Biochemist: The target is protein TusB from Pectobacterium carotovorum subsp. carotovorum: MLHTLSCSPYHADLDTLLRGLDKGDALVLLQDGVIAALAGGNIIHRLLDSAVPLYALRPDVVARGMTEQISNSAVLIGYNEFVQLTVEHPQQLAW

The starting antibody Fv, numbered sequentially along each chain, is: VH: QVQLVQSGAEVKKPGASVKVSCKGSGYTLTNYLTHWVRQAPGQRLEWIGEIDPEDDYIYYNQKFKGRVTLTVDISASTAYMELSSLRSEDTAVYYCARRDVRSIAFYFLDVWGQGTLVTVSS VL: DVVMTQSPLSLPVTPGEPASISCRSSQSLVASNGNYLLNWYLQKPGQSPQLLIYGVSNRASGVPDRFSGSGSGTDFTLKISRVEAEDVGVYYCMQSLERQLTFGQGTKVEIK

This is the structural model for those sequences.
């Protein structure tokens, strides 16, 4: 399952999102959701502890001037990589 | 066949700039990030930075920030690296290499250019 | 930055004998997808680097099966089961977990 988070993690039910993550799933941070990948925050550690692949959409990170602040453990992906993820995960769940 | 062909060797004086070109052929340039790596004589490989030709994404090794500029001319299938305020310690072979943006499981540089020797001497 | 440390730095070998190169990282190289992002390159004399192994143990296309990689966490090994004369050169490990890629010092393999 491909999970997407497009709003601020402070406005989302993060506990329910994390419980919904299974082996073989992936999480893509989009739009304001990229805030969840800021280095040194409590949110990023919780996402990494879930052990699912974590991605952040690079255009959204760049648009917010956050490239230097994103955790090195989150994979920055372009639109082509995002399309590839949607092919690999036919079922999607937006949060 | 996939190739990265770089511009020829350069000799520069301290304080000058150098611009190295890297022409890709046999592949779709926008499916790959172009990376730049250098190797000073007898030293390890040192990463300089990366550029995505598809968007405005560029990321530099902090050591080179402020002296290096990466650009891409998509219509010419050519990436460029410009290094300014050259010093003698910038004498090295400069390589371009590519990374497949569609590979999401692993990240590696699969094809490398032949290298460009830049010599900085007074 | 992730510091990559190779040993030995020089490895004289007899053709037909096995060889082993160690690479250690200053932090775990596990990515969020569970893969270890450790790669091996060979730079033959007068040539550019070429990919040998990616993701610890995956041989790149055209790489002979005498090359194998193993490891996890912070400790990784490249093995050559029977060294051939064409295997001489400098071997580098590289981490790609962080966007700022870093290489080991290199291990020079040469025929003694």

Structural biologist: All the structures and effects we discuss come from computation, not from experiment.

Biochemist: Is the VL Arg99→Asn variant predicted to improve on the starting design?

Structural biologist: No, it is a step backward. The change replaces a long, positive side chain in CDR-L3 with a short, neutral one. Neither design is placed reliably on TusB, so contacts cannot explain the loss. The start remains our reference, meaning the best design so far.

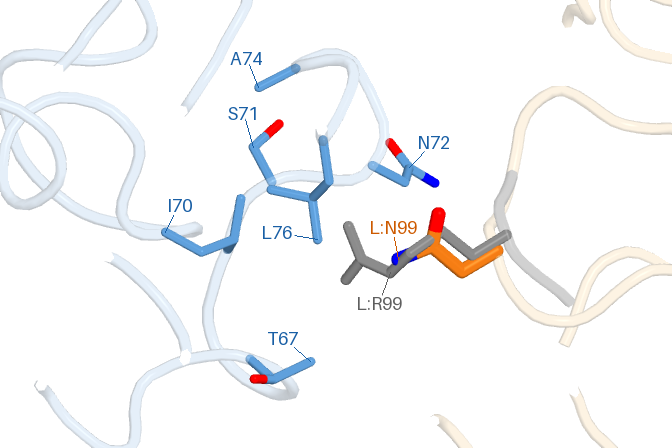
VL Arg99→Asn, with the old side chain in gray, the new one in orange, and target residues including Ile70, Ser71 and Asn72 in blue. In every panel, a dashed line is a polar contact in that particular model; the text counts only contacts that most of the models share.

Biochemist: Is binding expected to be tighter or looser after VH Tyr57→Gln, VL Glu98→Thr and VL Arg99→Trp together?

Structural biologist: Looser, by prediction. CDR-H2 loses an aromatic ring, while CDR-L3 loses two charges and gains a bulky indole. The binding mode is still uncertain, and no single change can take the blame.

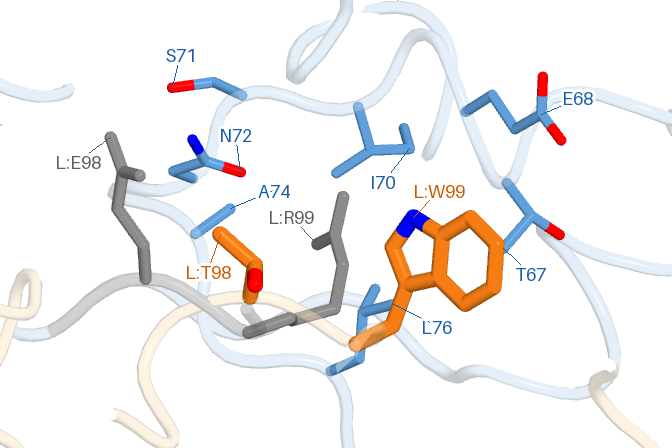
VL Arg99→Trp and VL Glu98→Thr, with target residues including Glu68, Asn72 and Leu76.

Biochemist: Is the VH Arg102→His variant predicted to be the better binder?

Structural biologist: No, it is predicted to be comparable. A shorter, mostly neutral ring in CDR-H3 makes little difference, and the Fv still has no dependable position on the target. Arginine stays.

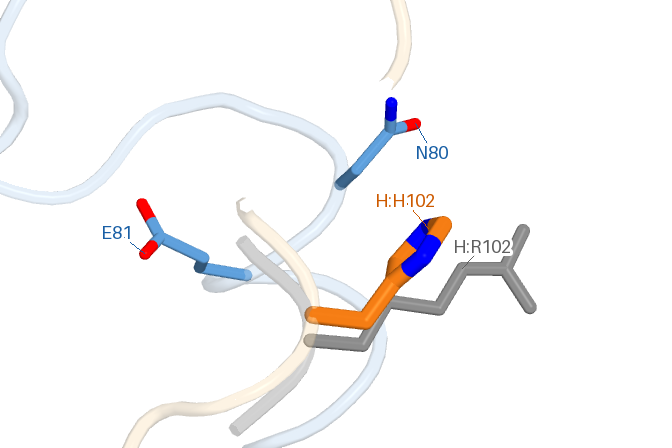
VH Arg102→His, with target Asn80 and Glu81.

Biochemist: Is combining VH Tyr59→Asn, VH Arg99→Lys and VL Ser32→Phe favourable for binding?

Structural biologist: No, it is computed to be unfavourable. One loop loses a ring, another gains one, and CDR-H3 keeps its charge in a different shape. Without a trustworthy complex, I cannot separate their effects.

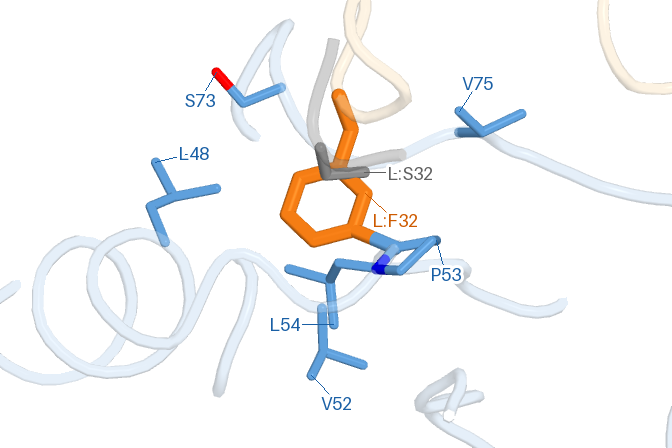
VL Ser32→Phe, with target residues including Val52, Pro53 and Leu54.

Biochemist: What does VH Asp52→Trp do to affinity?

Structural biologist: Predicted affinity decreases. A small acid in CDR-H2 becomes the largest aromatic side chain. Either the lost charge or the added bulk could matter, but the geometry is too uncertain to say which.

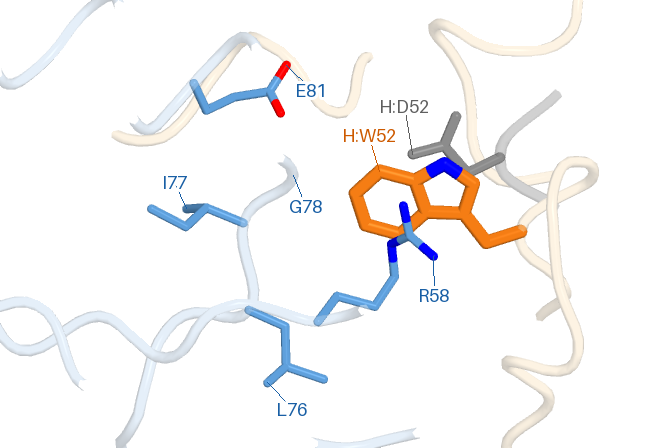
VH Asp52→Trp, with target residues including Arg58, Leu76 and Glu81.

Biochemist: Is VL Glu98→Leu predicted to improve on the reference?

Structural biologist: No, it falls behind. Leucine removes both the charge and the hydrogen-bonding ability of this CDR-L3 side chain. The position may prefer something polar, though there are no reliable contacts to support that here.

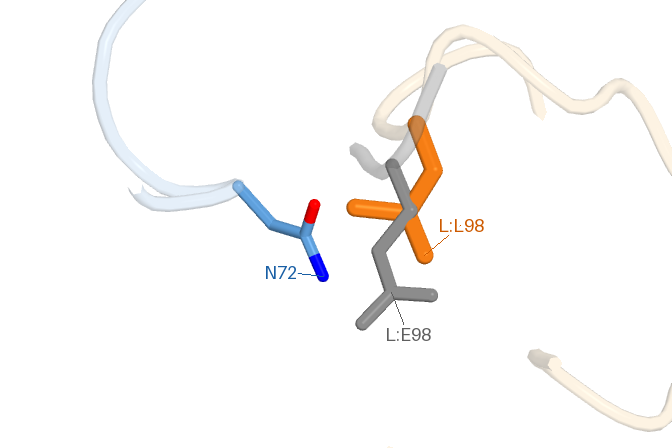
VL Glu98→Leu, with target Asn72.

Biochemist: Tighter or looser binding after VL Ser32→Ile?

Structural biologist: Looser, in the model. A small hydroxyl-bearing residue in CDR-L1 gives way to a branched hydrophobic one. The complex remains poorly defined, so the cause is unclear.

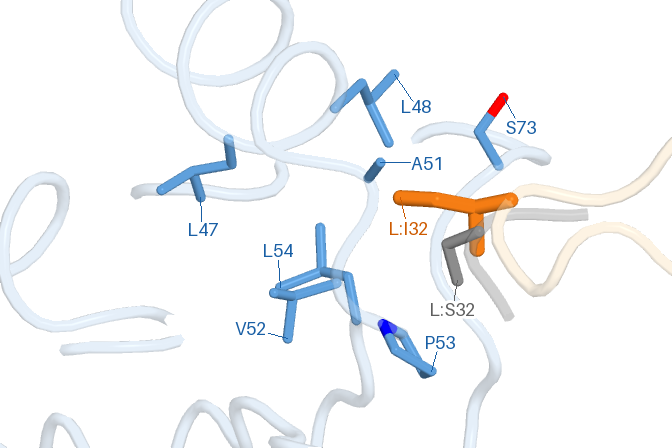
VL Ser32→Ile, with target residues including Ala51, Val52 and Pro53.

Biochemist: Is a variant with VL Ala60→Phe, VL Glu98→Gln and VL Arg99→His the better binder?

Structural biologist: No, it is predicted to be worse, again with no settled placement. Every replacement of VL Arg99 so far accompanies a loss, which suggests that arginine is useful, although only the asparagine variant isolates that position.

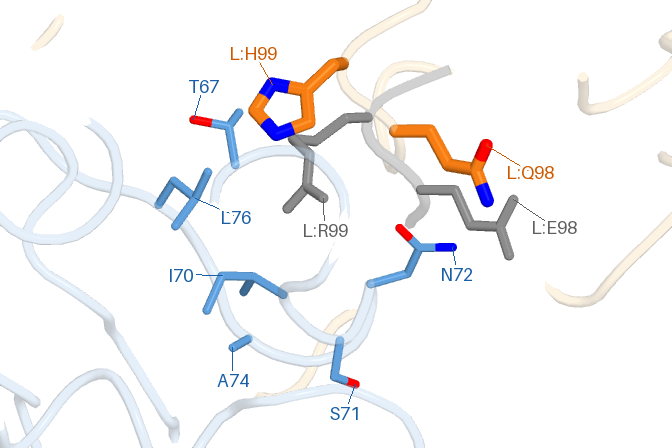
VL Arg99→His and VL Glu98→Gln, with target residues including Ser71, Asn72 and Ala74.

Biochemist: Are VH Ile104→Val, VH Tyr107→Arg and VL Ala31→Leu favourable together?

Structural biologist: Yes, the predicted gain is large, and the Fv now takes a well-defined position on TusB. In CDR-H3, VH Val104 rests against Glu81, Gln84 and Leu85 on a target helix, and VH Arg107 lies against target Val75 on a strand. In CDR-L1, VL Leu31 covers target Pro53.

These are all packing contacts, even the arginine's, so better shape complementarity is a plausible reason. The changes arrive together and share the credit, and all three carry forward in the new reference.

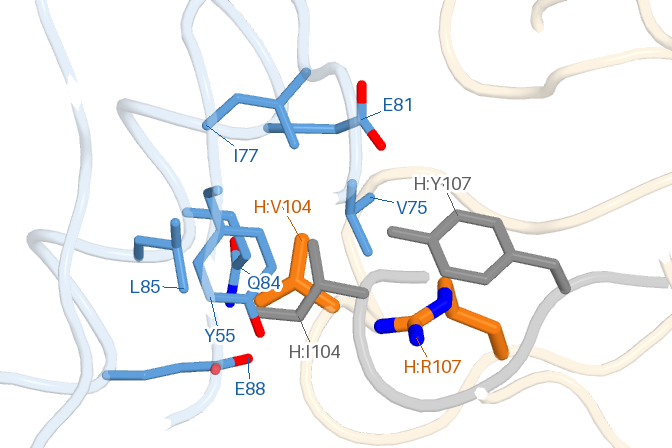
VH Ile104→Val and VH Tyr107→Arg, with target residues including Val75, Glu81, Gln84 and Leu85.

Biochemist: How does VL Leu31→His affect affinity?

Structural biologist: Predicted affinity drops sharply. Leucine sits against target Pro53, whereas with histidine the whole binding mode becomes uncertain. Proline offers a nonpolar ring, which probably suits an aliphatic partner better than a polar imidazole. The original alanine may simply be too short.

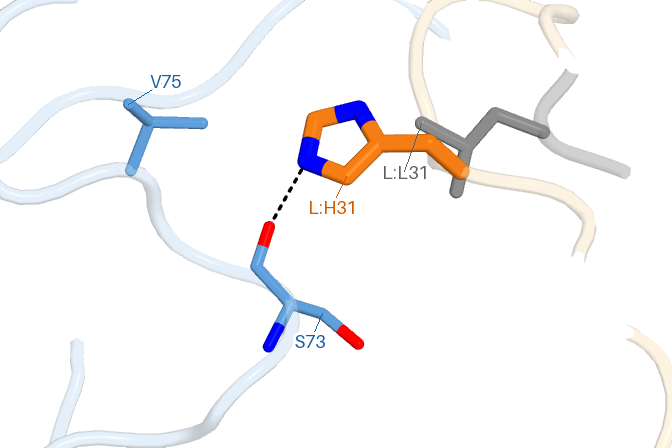
VL Leu31→His, with the old binder laid onto the new pose and target Ser73 and Val75 drawn.

Biochemist: Is VH Thr30→Asn predicted to be an improvement?

Structural biologist: No, it is roughly equal. Threonine only grazes target Asn80, and asparagine makes no lasting contact. Elsewhere, VL Glu98 gains a hydrogen bond to target Ser73, while VL Asn33 loses its packing against target Pro53. This CDR-H1 position looks peripheral, and the reference stands.

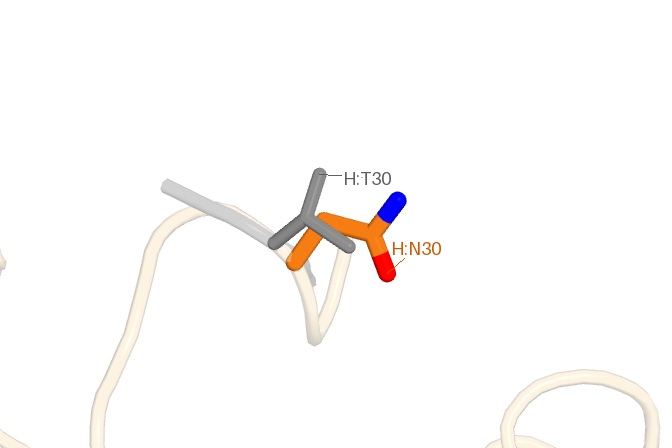
VH Thr30→Asn, with no target residue close enough to be drawn.

Biochemist: Tighter or looser after VH Val104→His?

Structural biologist: Predicted binding is far looser. Valine nestles against target Glu81, Gln84 and Leu85, but the histidine variant has no reliable placement. I infer that this spot on the helix needs a compact, nonpolar side chain and accommodates a larger, polar ring poorly.

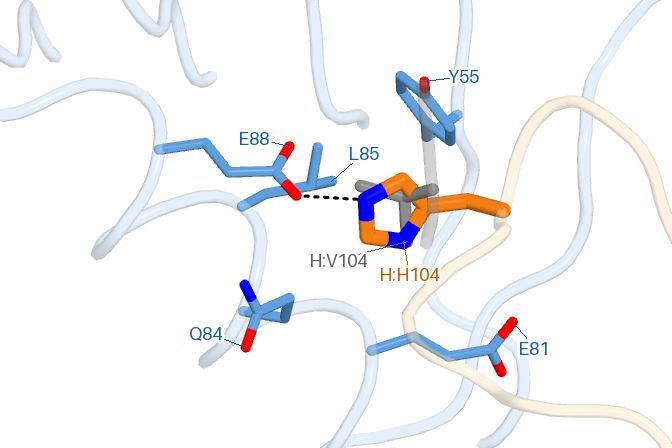
VH Val104→His, with target residues including Tyr55, Glu81, Gln84 and Leu85.

Biochemist: Does VL Glu98→Gln on its own give the better binder?

Structural biologist: Yes, it is predicted to be better. Glutamine keeps the packing against target Asn72 and adds a hydrogen bond to target Ser73. The VL Gln100 backbone also gains a hydrogen bond to target Asn72, while VH Tyr59 loses its own.

An amide can both donate and accept hydrogen bonds, which may suit this uncharged, polar loop better than a carboxylate does. The same change appears in an earlier losing combination, so a group's result need not apply to each member. This variant becomes the reference.

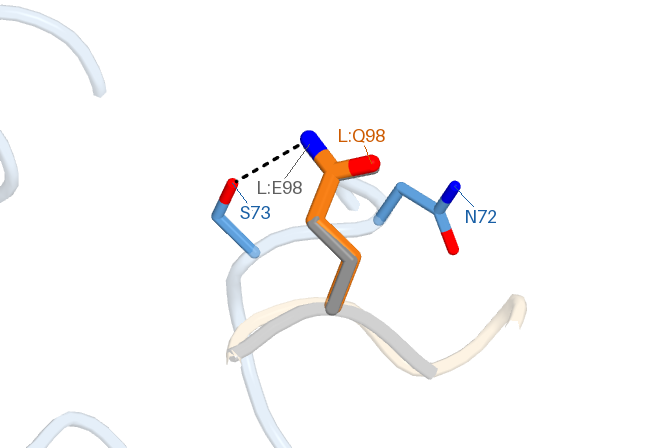
VL Glu98→Gln, with target Asn72 and Ser73.

Biochemist: Is VH Asn31→Tyr a favourable change?

Structural biologist: Yes, it is computed to be favourable. Asparagine has no persistent contact, whereas tyrosine reaches from CDR-H1 to lie against target Asn80. VH Glu54 also gains packing against target Gly78 and hydrogen bonds to the backbone of target Tyr79 and Asn80, although VH Val104 loses touch with target Gln84. The ring may help seat the neighbouring loop at the start of the helix. Tyrosine joins the reference.

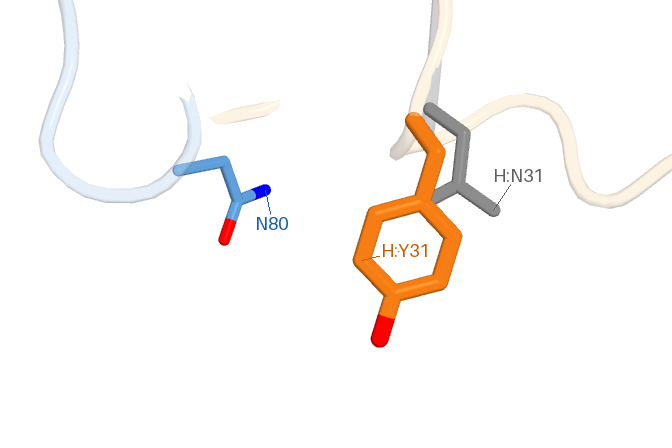
VH Asn31→Tyr, with target Asn80.

Biochemist: What is the effect of VH Tyr31→Asp on affinity?

Structural biologist: Modelled affinity decreases. Aspartate does not hold the contact with target Asn80, and those new VH Glu54 interactions vanish too. A hydrogen bond from the VH Val104 backbone to target Tyr55 appears but does not make up the difference. Both short, polar residues trail tyrosine here, which suggests that reach and packing surface matter.

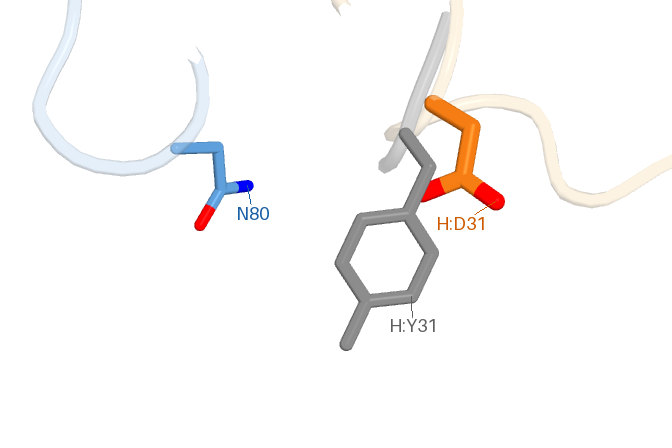
VH Tyr31→Asp, with target Asn80.

Biochemist: Is VH Tyr57→Trp predicted to improve on the reference?

Structural biologist: No, they are about level. Both rings lie against target Arg58 and Leu76. Tryptophan also reaches target Thr67, and VH Val104 regains target Gln84, yet the extra contact brings no clear benefit. Tyrosine seems to supply enough aromatic surface already, and it stays.

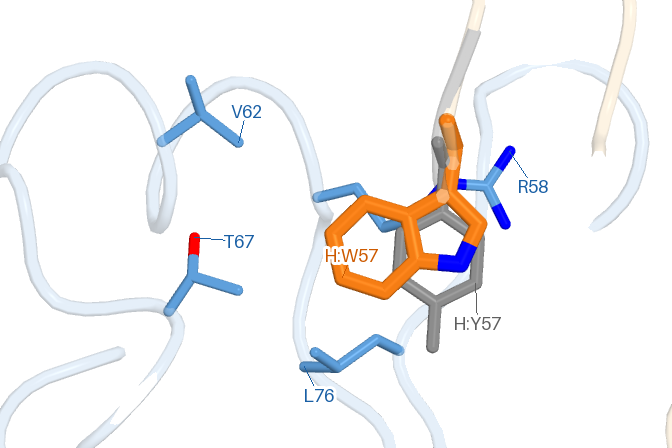
VH Tyr57→Trp, with target Arg58, Val62, Thr67 and Leu76.

Biochemist: Tighter or looser after VH Leu33→Tyr?

Structural biologist: Neither, really, in the prediction. Leucine just brushes target Glu81. Tyrosine packs against it and hydrogen-bonds to target Arg58, Glu81 and the Leu76 backbone. VH Tyr59 and VH Val104 also gain packing against target Asn72 and Gln84, respectively.

However, VH Glu54 loses its packing against target Gly78 and its bonds to the backbone of target Tyr79 and Asn80. The gains and losses may cancel, which is why a change must be judged across the whole interface. Leucine is retained.

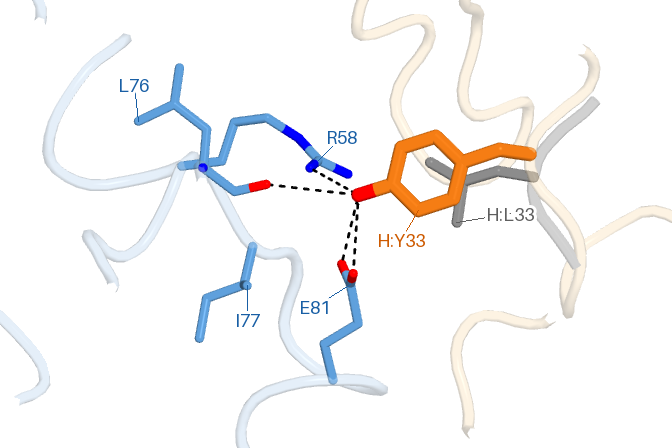
VH Leu33→Tyr, with target Arg58, Leu76, Ile77 and Glu81.

Biochemist: Is the VH Ala105→Ser variant predicted to be the better binder?

Structural biologist: Yes, slightly. Alanine makes only glancing contact with target Tyr55, while serine hydrogen-bonds to target Glu88, and neighbouring VH Val104 again meets target Gln84. The hydroxyl offers the carboxylate a donor with little added bulk, which plausibly explains the modest gain. Serine is kept.

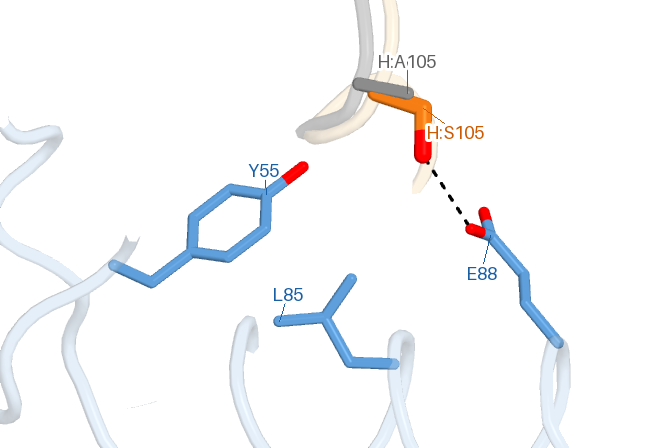
VH Ala105→Ser, with target Tyr55, Leu85 and Glu88.

Biochemist: Which design is best overall?

Structural biologist: That serine variant, which is predicted to be far better than the start and has a confidently modelled interface. It carries Asn31→Tyr, Ile104→Val, Ala105→Ser and Tyr107→Arg in VH, with Ala31→Leu and Glu98→Gln in VL.

Its sequence is: VH: QVQLVQSGAEVKKPGASVKVSCKGSGYTLTYYLTHWVRQAPGQRLEWIGEIDPEDDYIYYNQKFKGRVTLTVDISASTAYMELSSLRSEDTAVYYCARRDVRSVSFRFLDVWGQGTLVTVSS VL: DVVMTQSPLSLPVTPGEPASISCRSSQSLVLSNGNYLLNWYLQKPGQSPQLLIYGVSNRASGVPDRFSGSGSGTDFTLKISRVEAEDVGVYYCMQSLQRQLTFGQGTKVEIK

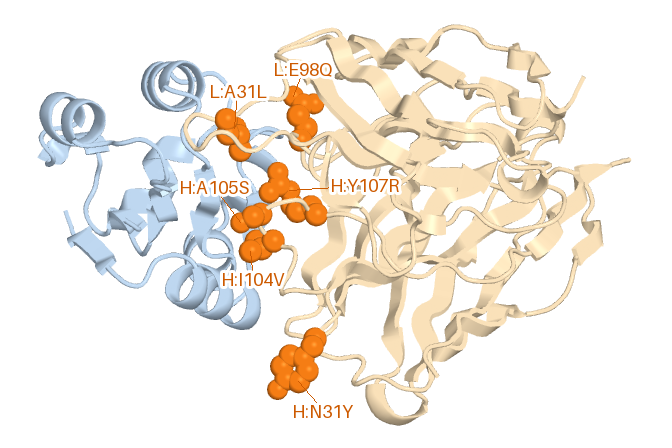
The whole final complex, with TusB in pale blue, the Fv in pale orange, and side chains that differ from the start as orange spheres.

Biochemist: So what does this target want from a binder?

Structural biologist: The predictions favour aliphatic packing at two sensitive positions: a compact valine at VH 104 against target Tyr55, Glu81, Gln84 and Leu85, and leucine at VL 31 against target Pro53. VH Arg107 accompanies them at target Val75, though its own contribution is untested. Around these, the predictions favour an aromatic ring at VH 31 for target Asn80, a neutral amide at VL 98 for target Asn72 and Ser73, and, more mildly, a small hydrogen-bond donor at VH 105 for target Glu88.

Unchanged residues also carry the modelled interface. VH Asp52 and VH Asp55 form salt bridges with target Arg58, which VH Tyr57 packs against. VH Arg99 pairs with target Glu81, and framework VH Lys65 with target Glu68. VL Arg99 hydrogen-bonds to the target backbone at Ile70, Ser71 and Ala74, while VL Ser32 does so at Ala51. In hindsight, such contacts may explain why replacing VH Asp52, VL Arg99 or VL Ser32 fares poorly.

The predictions argue most strongly against histidine at VH 104 or VL 31. They also disfavour short, polar residues at VH 31 and, in the starting design, bulky hydrophobic ones at VH 52, VL 32 or VL 98. Extra contacts alone do not ensure a predicted gain, particularly when they cost VH Glu54 its hold on the start of the target helix.